# Side-chain replacements in a minibinder against a cAMP-binding domain

A lone tryptophan stood out in the target site, on a helical segment near several phenylalanines. The target was a cAMP-binding domain from *Tissierella praeacuta*, of the kind found in CRP and in the regulatory subunits of cAMP-dependent protein kinases.

Target sequence: MLNNCVLFKGLEPAYIQQLLDCVQSATKIYGCGELIWTPFESNSKIGIILKGKVTVYANLYCGNEIIINQLCNNDIIGLSCPWSGNKVFPAFIKTNCECTILFLTQQSLLKLFELDCTIFNNFMVYISSRLRYLISKIELLAISNTKERLLCFICQQIKHKEDRIKLNKSKLINQLSISHASLYRALNQLENEQYIKKHSDGSISLKLDLNNR

Starting binder, 67 residues: SSFFEEIAQGLYEIGRALARILAKLIVKPMEKLARRRRRRRKRLTDDEVEELIEELTDLFVAQYVGQ

Co-folded model of the target and the binder:
């Protein structure tokens, strides 16, 4: 039922159909194993899966194929595409079974926003949640990269005969191209994880446990 | 339509900018390590590094912003 689609959340199915009757749409049926989307074409429309399952996959620069997502009933294909300024969608979409897909153009989607602002609010809420998720992935990776780079730097500075080093935090921020907050968080995490010990004179040493790794 | 379209396009641009930051966080450290090893035949040019960043940016937009 279309009210399980994120765009139409909170609306009754009969009312959703009335709204869809006011815009241009196209329903298409695909057999199993068909390519419905390729990165060779610009695309300003979305697809809503009415029935079936599809796989979204991409070819990486290294030539390997990866699965990005698997989508099923009421999921939306290509929600970013109408707003991308004619950039191509960078992935293939292939059906796993017989599929029925409702296509809406950018113009139809904009008209739906005008007909009932609940649809626009649902779009805003969904995109905002995706942006917050992306920000959290950036933060996680930035901290992980900083920890590894910082630990590697500390290990390189400490030779077998030297127990401690003093870090110039301002130089490290510049050398590693990181924020002060990121450096502070990375140092705290390395200490909490028992890779380093901070001393009262501002020096840092490696923990003995690193010898067992 | 121009109000809704401008906001939607703005959200897309924010998402793409964030996706590019994520892509750089993956690519830049790997290129820096390759330069330090001084490998002759496996080095990427600056243009190839930028192309990889753009490819990953597009992928992350598809994965995180638009499916």

All structures were computed, and every statement about binding is a prediction drawn from a modelled interface, not a measurement.

The binder's first helix ran from the target's aromatic patch around W83 along a hydrophobic stretch reaching L141. Its second helix and tail met target residues F89, P90, R130 and L79. Each replacement was made on the best design so far.

## A8G

Predicted binding strength for the A8G variant was far lower than for the starting design. In the binder's first helix, A8 had rested against the target's W83 and F123; with glycine, the binder could not be placed reliably. Losing the methyl group probably removed useful packing and loosened the helix.

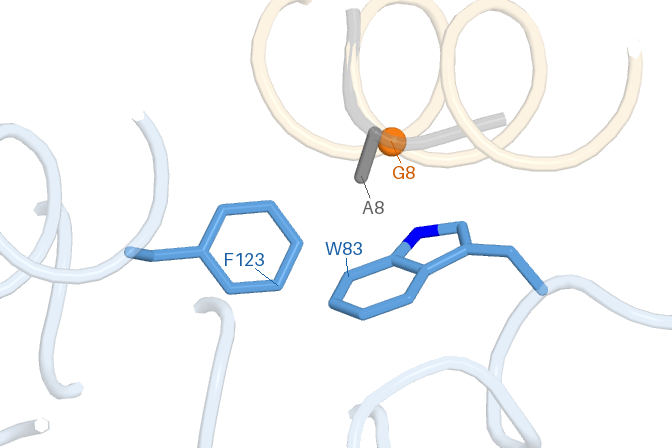
Binder replacement A8G beside target W83 and F123, with the old side chain in gray, the new residue in orange and the target's residues in blue. Here and below, any dashes link polar atoms that lie close in one sampled model; the description keeps to bonds found in a majority of the models.

## R16Y

Computed affinity after R16Y stood about level with that of the starting design. The first-helix arginine had lain against the target's K87, bringing positive charges together. Tyrosine kept the contact without the charge, so that repulsion apparently cost little. R16 was retained.

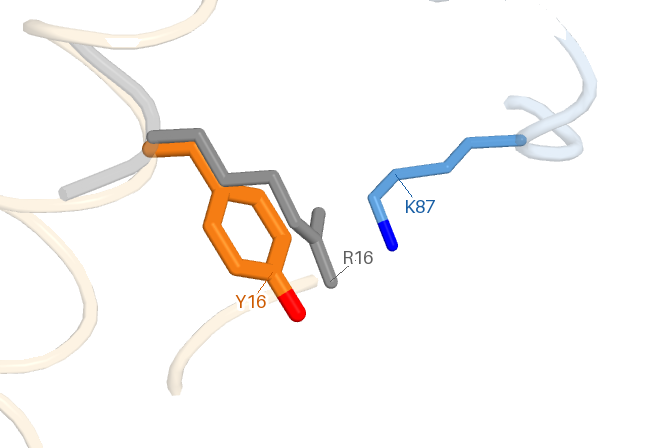
Binder replacement R16Y beside target K87.

## V65L

The predicted affinity conferred by V65L exceeded that of the starting design. At the end of the second helix, valine had grazed the target's S80, I127, R130, L131 and L134, and leucine made similarly light contact with L79, S80, R130 and L131. The binder's neighbouring G66, however, gained a backbone hydrogen bond with target G78, suggesting a better-seated tail. V65L was carried forward.

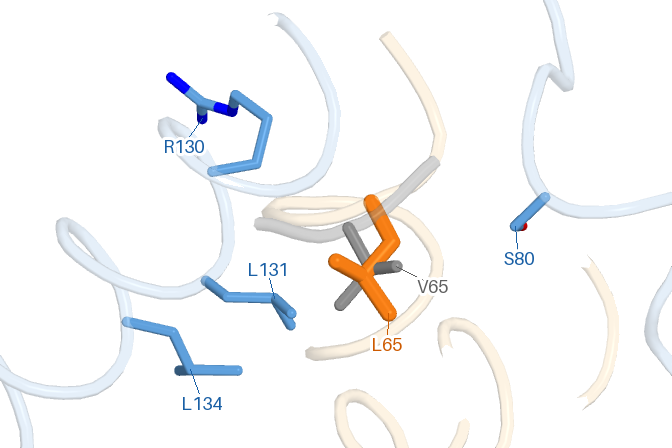
Binder replacement V65L among target S80, R130, L131 and L134.

## Y64E

With Y64E, the modelled association deteriorated relative to the V65L design. The second-helix tyrosine had lain against the target's Y133, L134 and K137, its backbone hydrogen-bonded to R130. Glutamate kept that bond and added a salt bridge to R130, but lost the packing against K137. The charge pair seemed a poor substitute for the ring's broad surface.

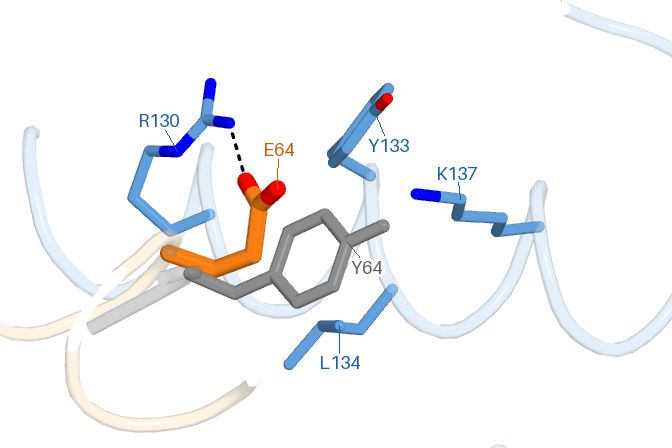
Binder replacement Y64E with target R130, Y133, L134 and K137.

## Y64D

Predicted binding strength for the Y64D variant was far lower than for the best design so far. Aspartate formed salt bridges with the target's R130 and K137 and still met Y133 and L134, while binder Q67 lost its packing against target N69. As with glutamate, charge pairing apparently failed to repay the missing ring. Aspartate's shorter reach and poor helix propensity may have deepened the loss.

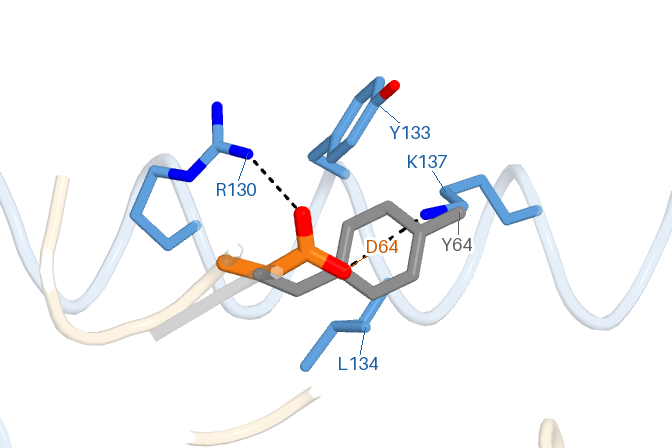
Binder replacement Y64D with target R130, Y133, L134 and K137.

## L11A

Computed affinity after L11A stood below that of the best design so far. Leucine had reached from the first helix onto the target's M124 and I127, which alanine only brushed. This nonpolar surface probably needed a longer side chain to cover it.

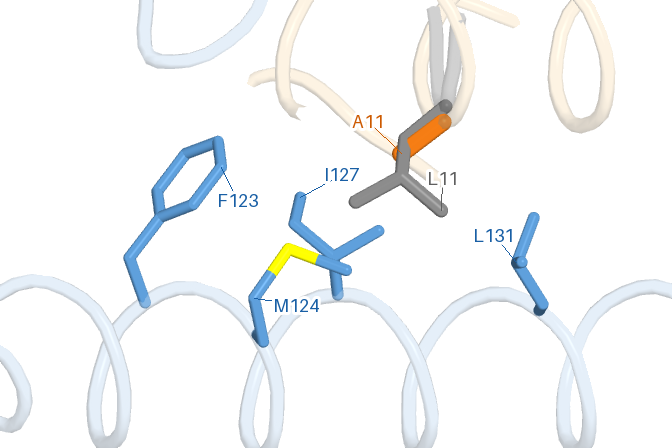
Binder replacement L11A near target F123, M124, I127 and L131.

## A8D

The predicted affinity conferred by A8D trailed that of the best design so far by a wide margin. No dependable binding arrangement emerged, so the new contacts were unknown. A carboxylate in alanine's place, against the target's W83 and F123, would presumably shed water without finding a compensating charge.

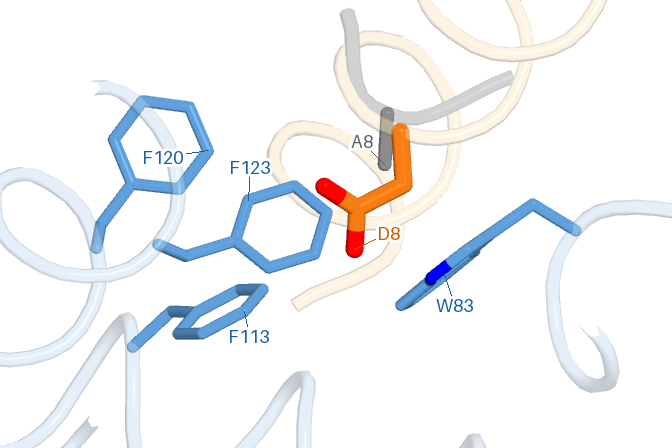
Binder replacement A8D, laid onto the earlier design's pose, with target W83, F113, F120 and F123.

## F4Y

With F4Y, the modelled association improved over the V65L design. Near the start of the first helix, tyrosine met the same target residues as phenylalanine: F113, E114 and F120. Elsewhere, binder Y12 exchanged target S84 for F123 and I127, and binder L59 reached target P90, although the tail lost hydrogen bonds to target G78 and N69. A hydroxyl may suit the edge of an aromatic patch, but the local contacts did not explain the gain. F4Y was kept alongside V65L.

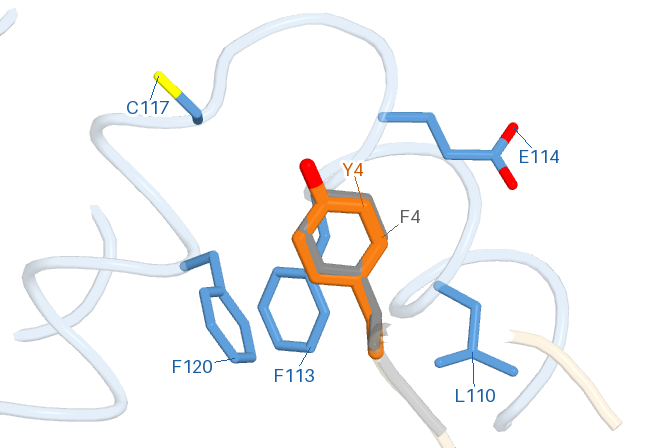
Binder replacement F4Y among target L110, F113, E114, C117 and F120.

## Y12Q

Predicted binding strength for the Y12Q variant was far lower than for the F4Y+V65L design. The first-helix tyrosine had spanned the target's S80, W83, F123 and I127. Glutamate retained S80 and W83 and hydrogen-bonded to the backbone of target L79, but left F123 and I127. The new bond apparently could not make up for the lost aromatic bulk.

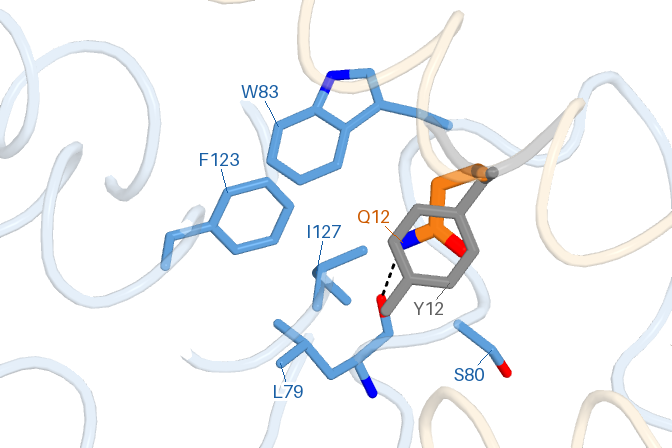
Binder replacement Y12Q with target L79, S80, W83, F123 and I127.

## V61T

Computed affinity after V61T stood below that of the best design so far. Both side chains only skimmed the target's S80, so direct contact offered no explanation. Threonine's polarity may have unsettled the second helix: binder L59 parted from target P90, and binder Y12 from target F123 and I127.

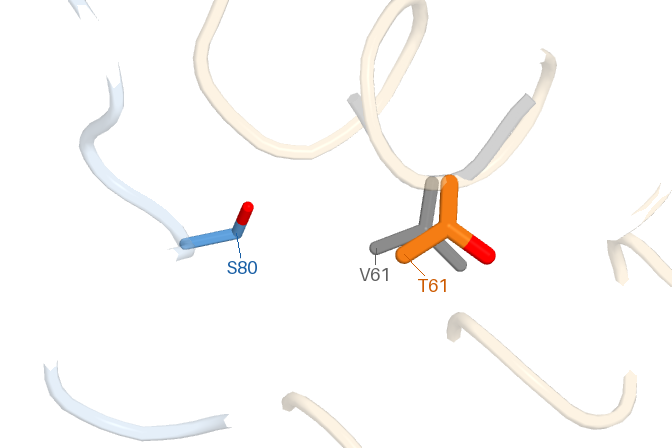
Binder replacement V61T beside target S80.

## Y4W+A62M

The predicted affinity conferred by Y4W+A62M fell far short of that of the best design so far. Tryptophan stayed against the target's F113 and F120 but lost E114. In the second helix, methionine added target A91 to alanine's contacts with F89 and P90, and binder D58 gained a salt bridge with target K87. Binder Y12, L59 and L65 each lost some packing. Either larger side chain might have shifted the binder, but neither was tested alone.

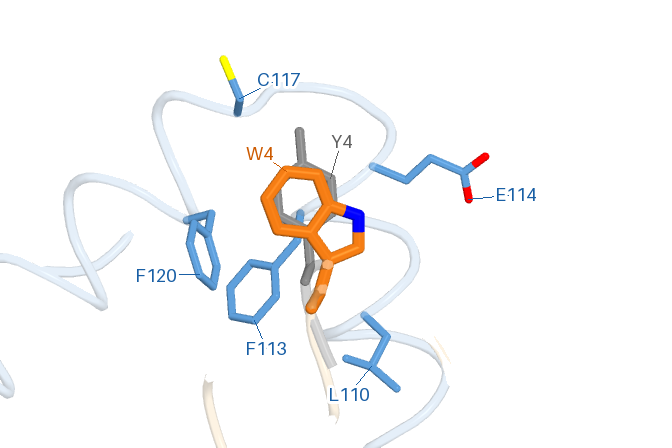
Binder replacement Y4W among target L110, F113, E114, C117 and F120.

## A8G on the F4Y+V65L design

With A8G in this later background, the modelled association deteriorated. This time the binder could be placed, and glycine made only faint contact with the target's W83 and none with F123. Binder E5 also lost a hydrogen bond to target Q106. Alanine's methyl group again appeared to fill a useful space.

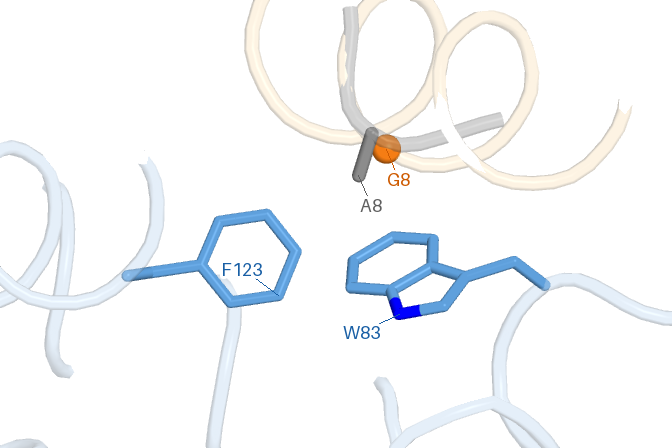
Binder replacement A8G beside target W83 and F123.

## L59K+Q67F

Predicted binding strength for the L59K+Q67F variant was higher than for the best design so far. The binder's terminal glutamine had touched the target's L71. Phenylalanine also reached V56, I77 and F89, keeping the backbone hydrogen bond to target Y126. Binder L65 and G66 gained backbone hydrogen bonds with target S80 and G78, respectively, while K59 in the second helix largely gave up leucine's contact with target P90. Filling the hydrophobic pocket was a plausible cause, though the replacements were not separated. Both were carried forward.

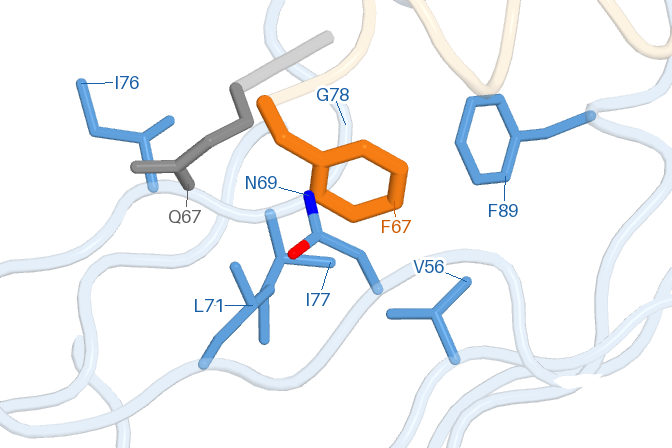
Binder replacement Q67F among target V56, N69, L71, I76, I77, G78 and F89.

## A8L+F67L

Computed affinity after A8L+F67L stood below that of the best design so far. Binder L8 added the target's F113 and F120 to alanine's contacts. Binder L67 kept target I77 and F89 but lost V56, L71 and the hydrogen bond to Y126. Crowding at position 8, a less well filled pocket at position 67, or both could have been responsible.

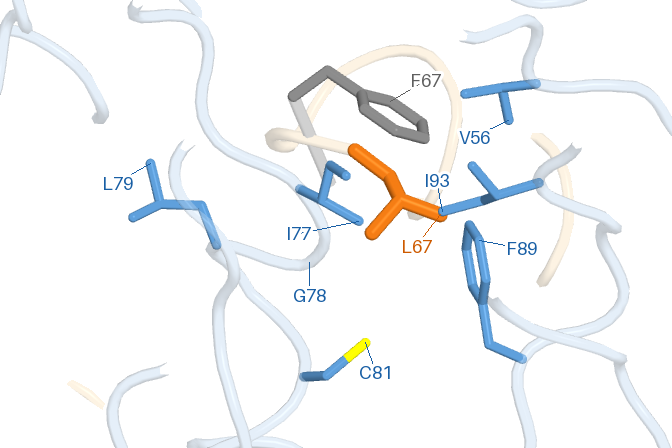
Binder replacement F67L among target V56, I77, G78, L79, C81, F89 and I93.

## A8L

The predicted affinity conferred by A8L alone trailed that of the best design so far. Leucine again touched the target's F113 and F120 as well as W83 and F123, yet binder A62 lost target P90 and binder F67 lost its bond to target Y126. The extra bulk may have displaced the binder. Together with glycine and aspartate, this suggested a space suited to a methyl group.

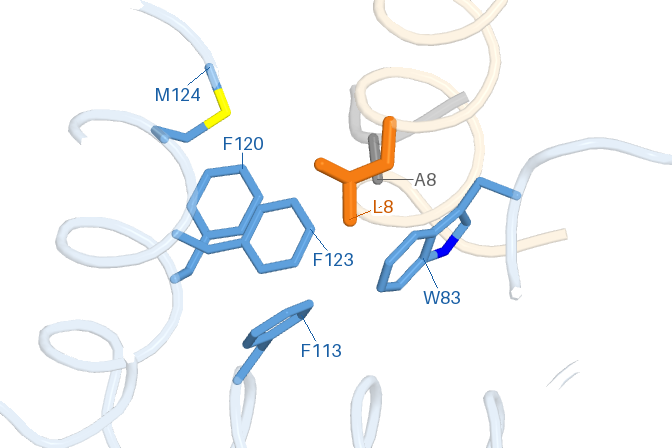
Binder replacement A8L among target W83, F113, F120, F123 and M124.

## F4Y+L59K+V65L+Q67F

The best design overall carried F4Y+L59K+V65L+Q67F. Its interface was modelled with confidence, and its predicted binding was far better than that of the starting design.

Final sequence: SSFYEEIAQGLYEIGRALARILAKLIVKPMEKLARRRRRRRKRLTDDEVEELIEELTDKFVAQYLGF

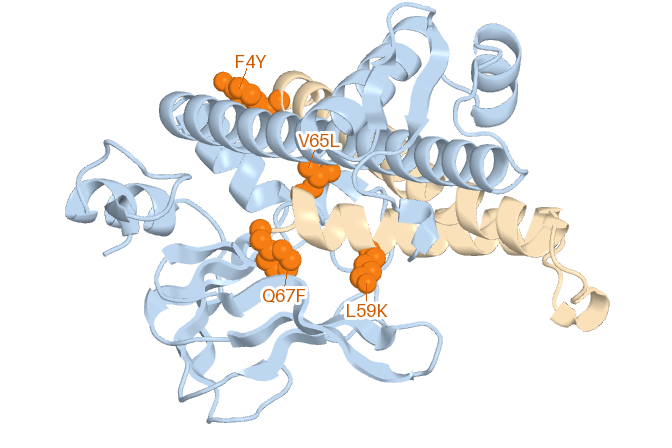
The whole final complex, with the target in pale blue, the binder in pale orange and the side chains that differ from the start as orange spheres.

## What the target asked of a binder

Along the binder's first helix, the predictions favored tyrosine at position 4, alanine at 8, leucine at 11 and tyrosine at 12, together covering the target's aromatic patch and the adjoining M124 and I127. Binder L18, I21, L22, L25 and I26 continued this nonpolar face, though they were never varied. In the second helix and tail, the predictions favored valine at 61, tyrosine at 64, leucine at 65 and phenylalanine at 67 (introduced with lysine at 59), with the binder's backbone hydrogen-bonded to target G78, L79 and S80.

They disfavored removing, enlarging or charging the side chain at binder position 8, shortening it at 11, making it polar at 61, and enlarging 4 and 62 together. They also disfavored trading the rings at 12 and 64 for smaller polar or acidic groups, even when new hydrogen bonds or salt bridges formed.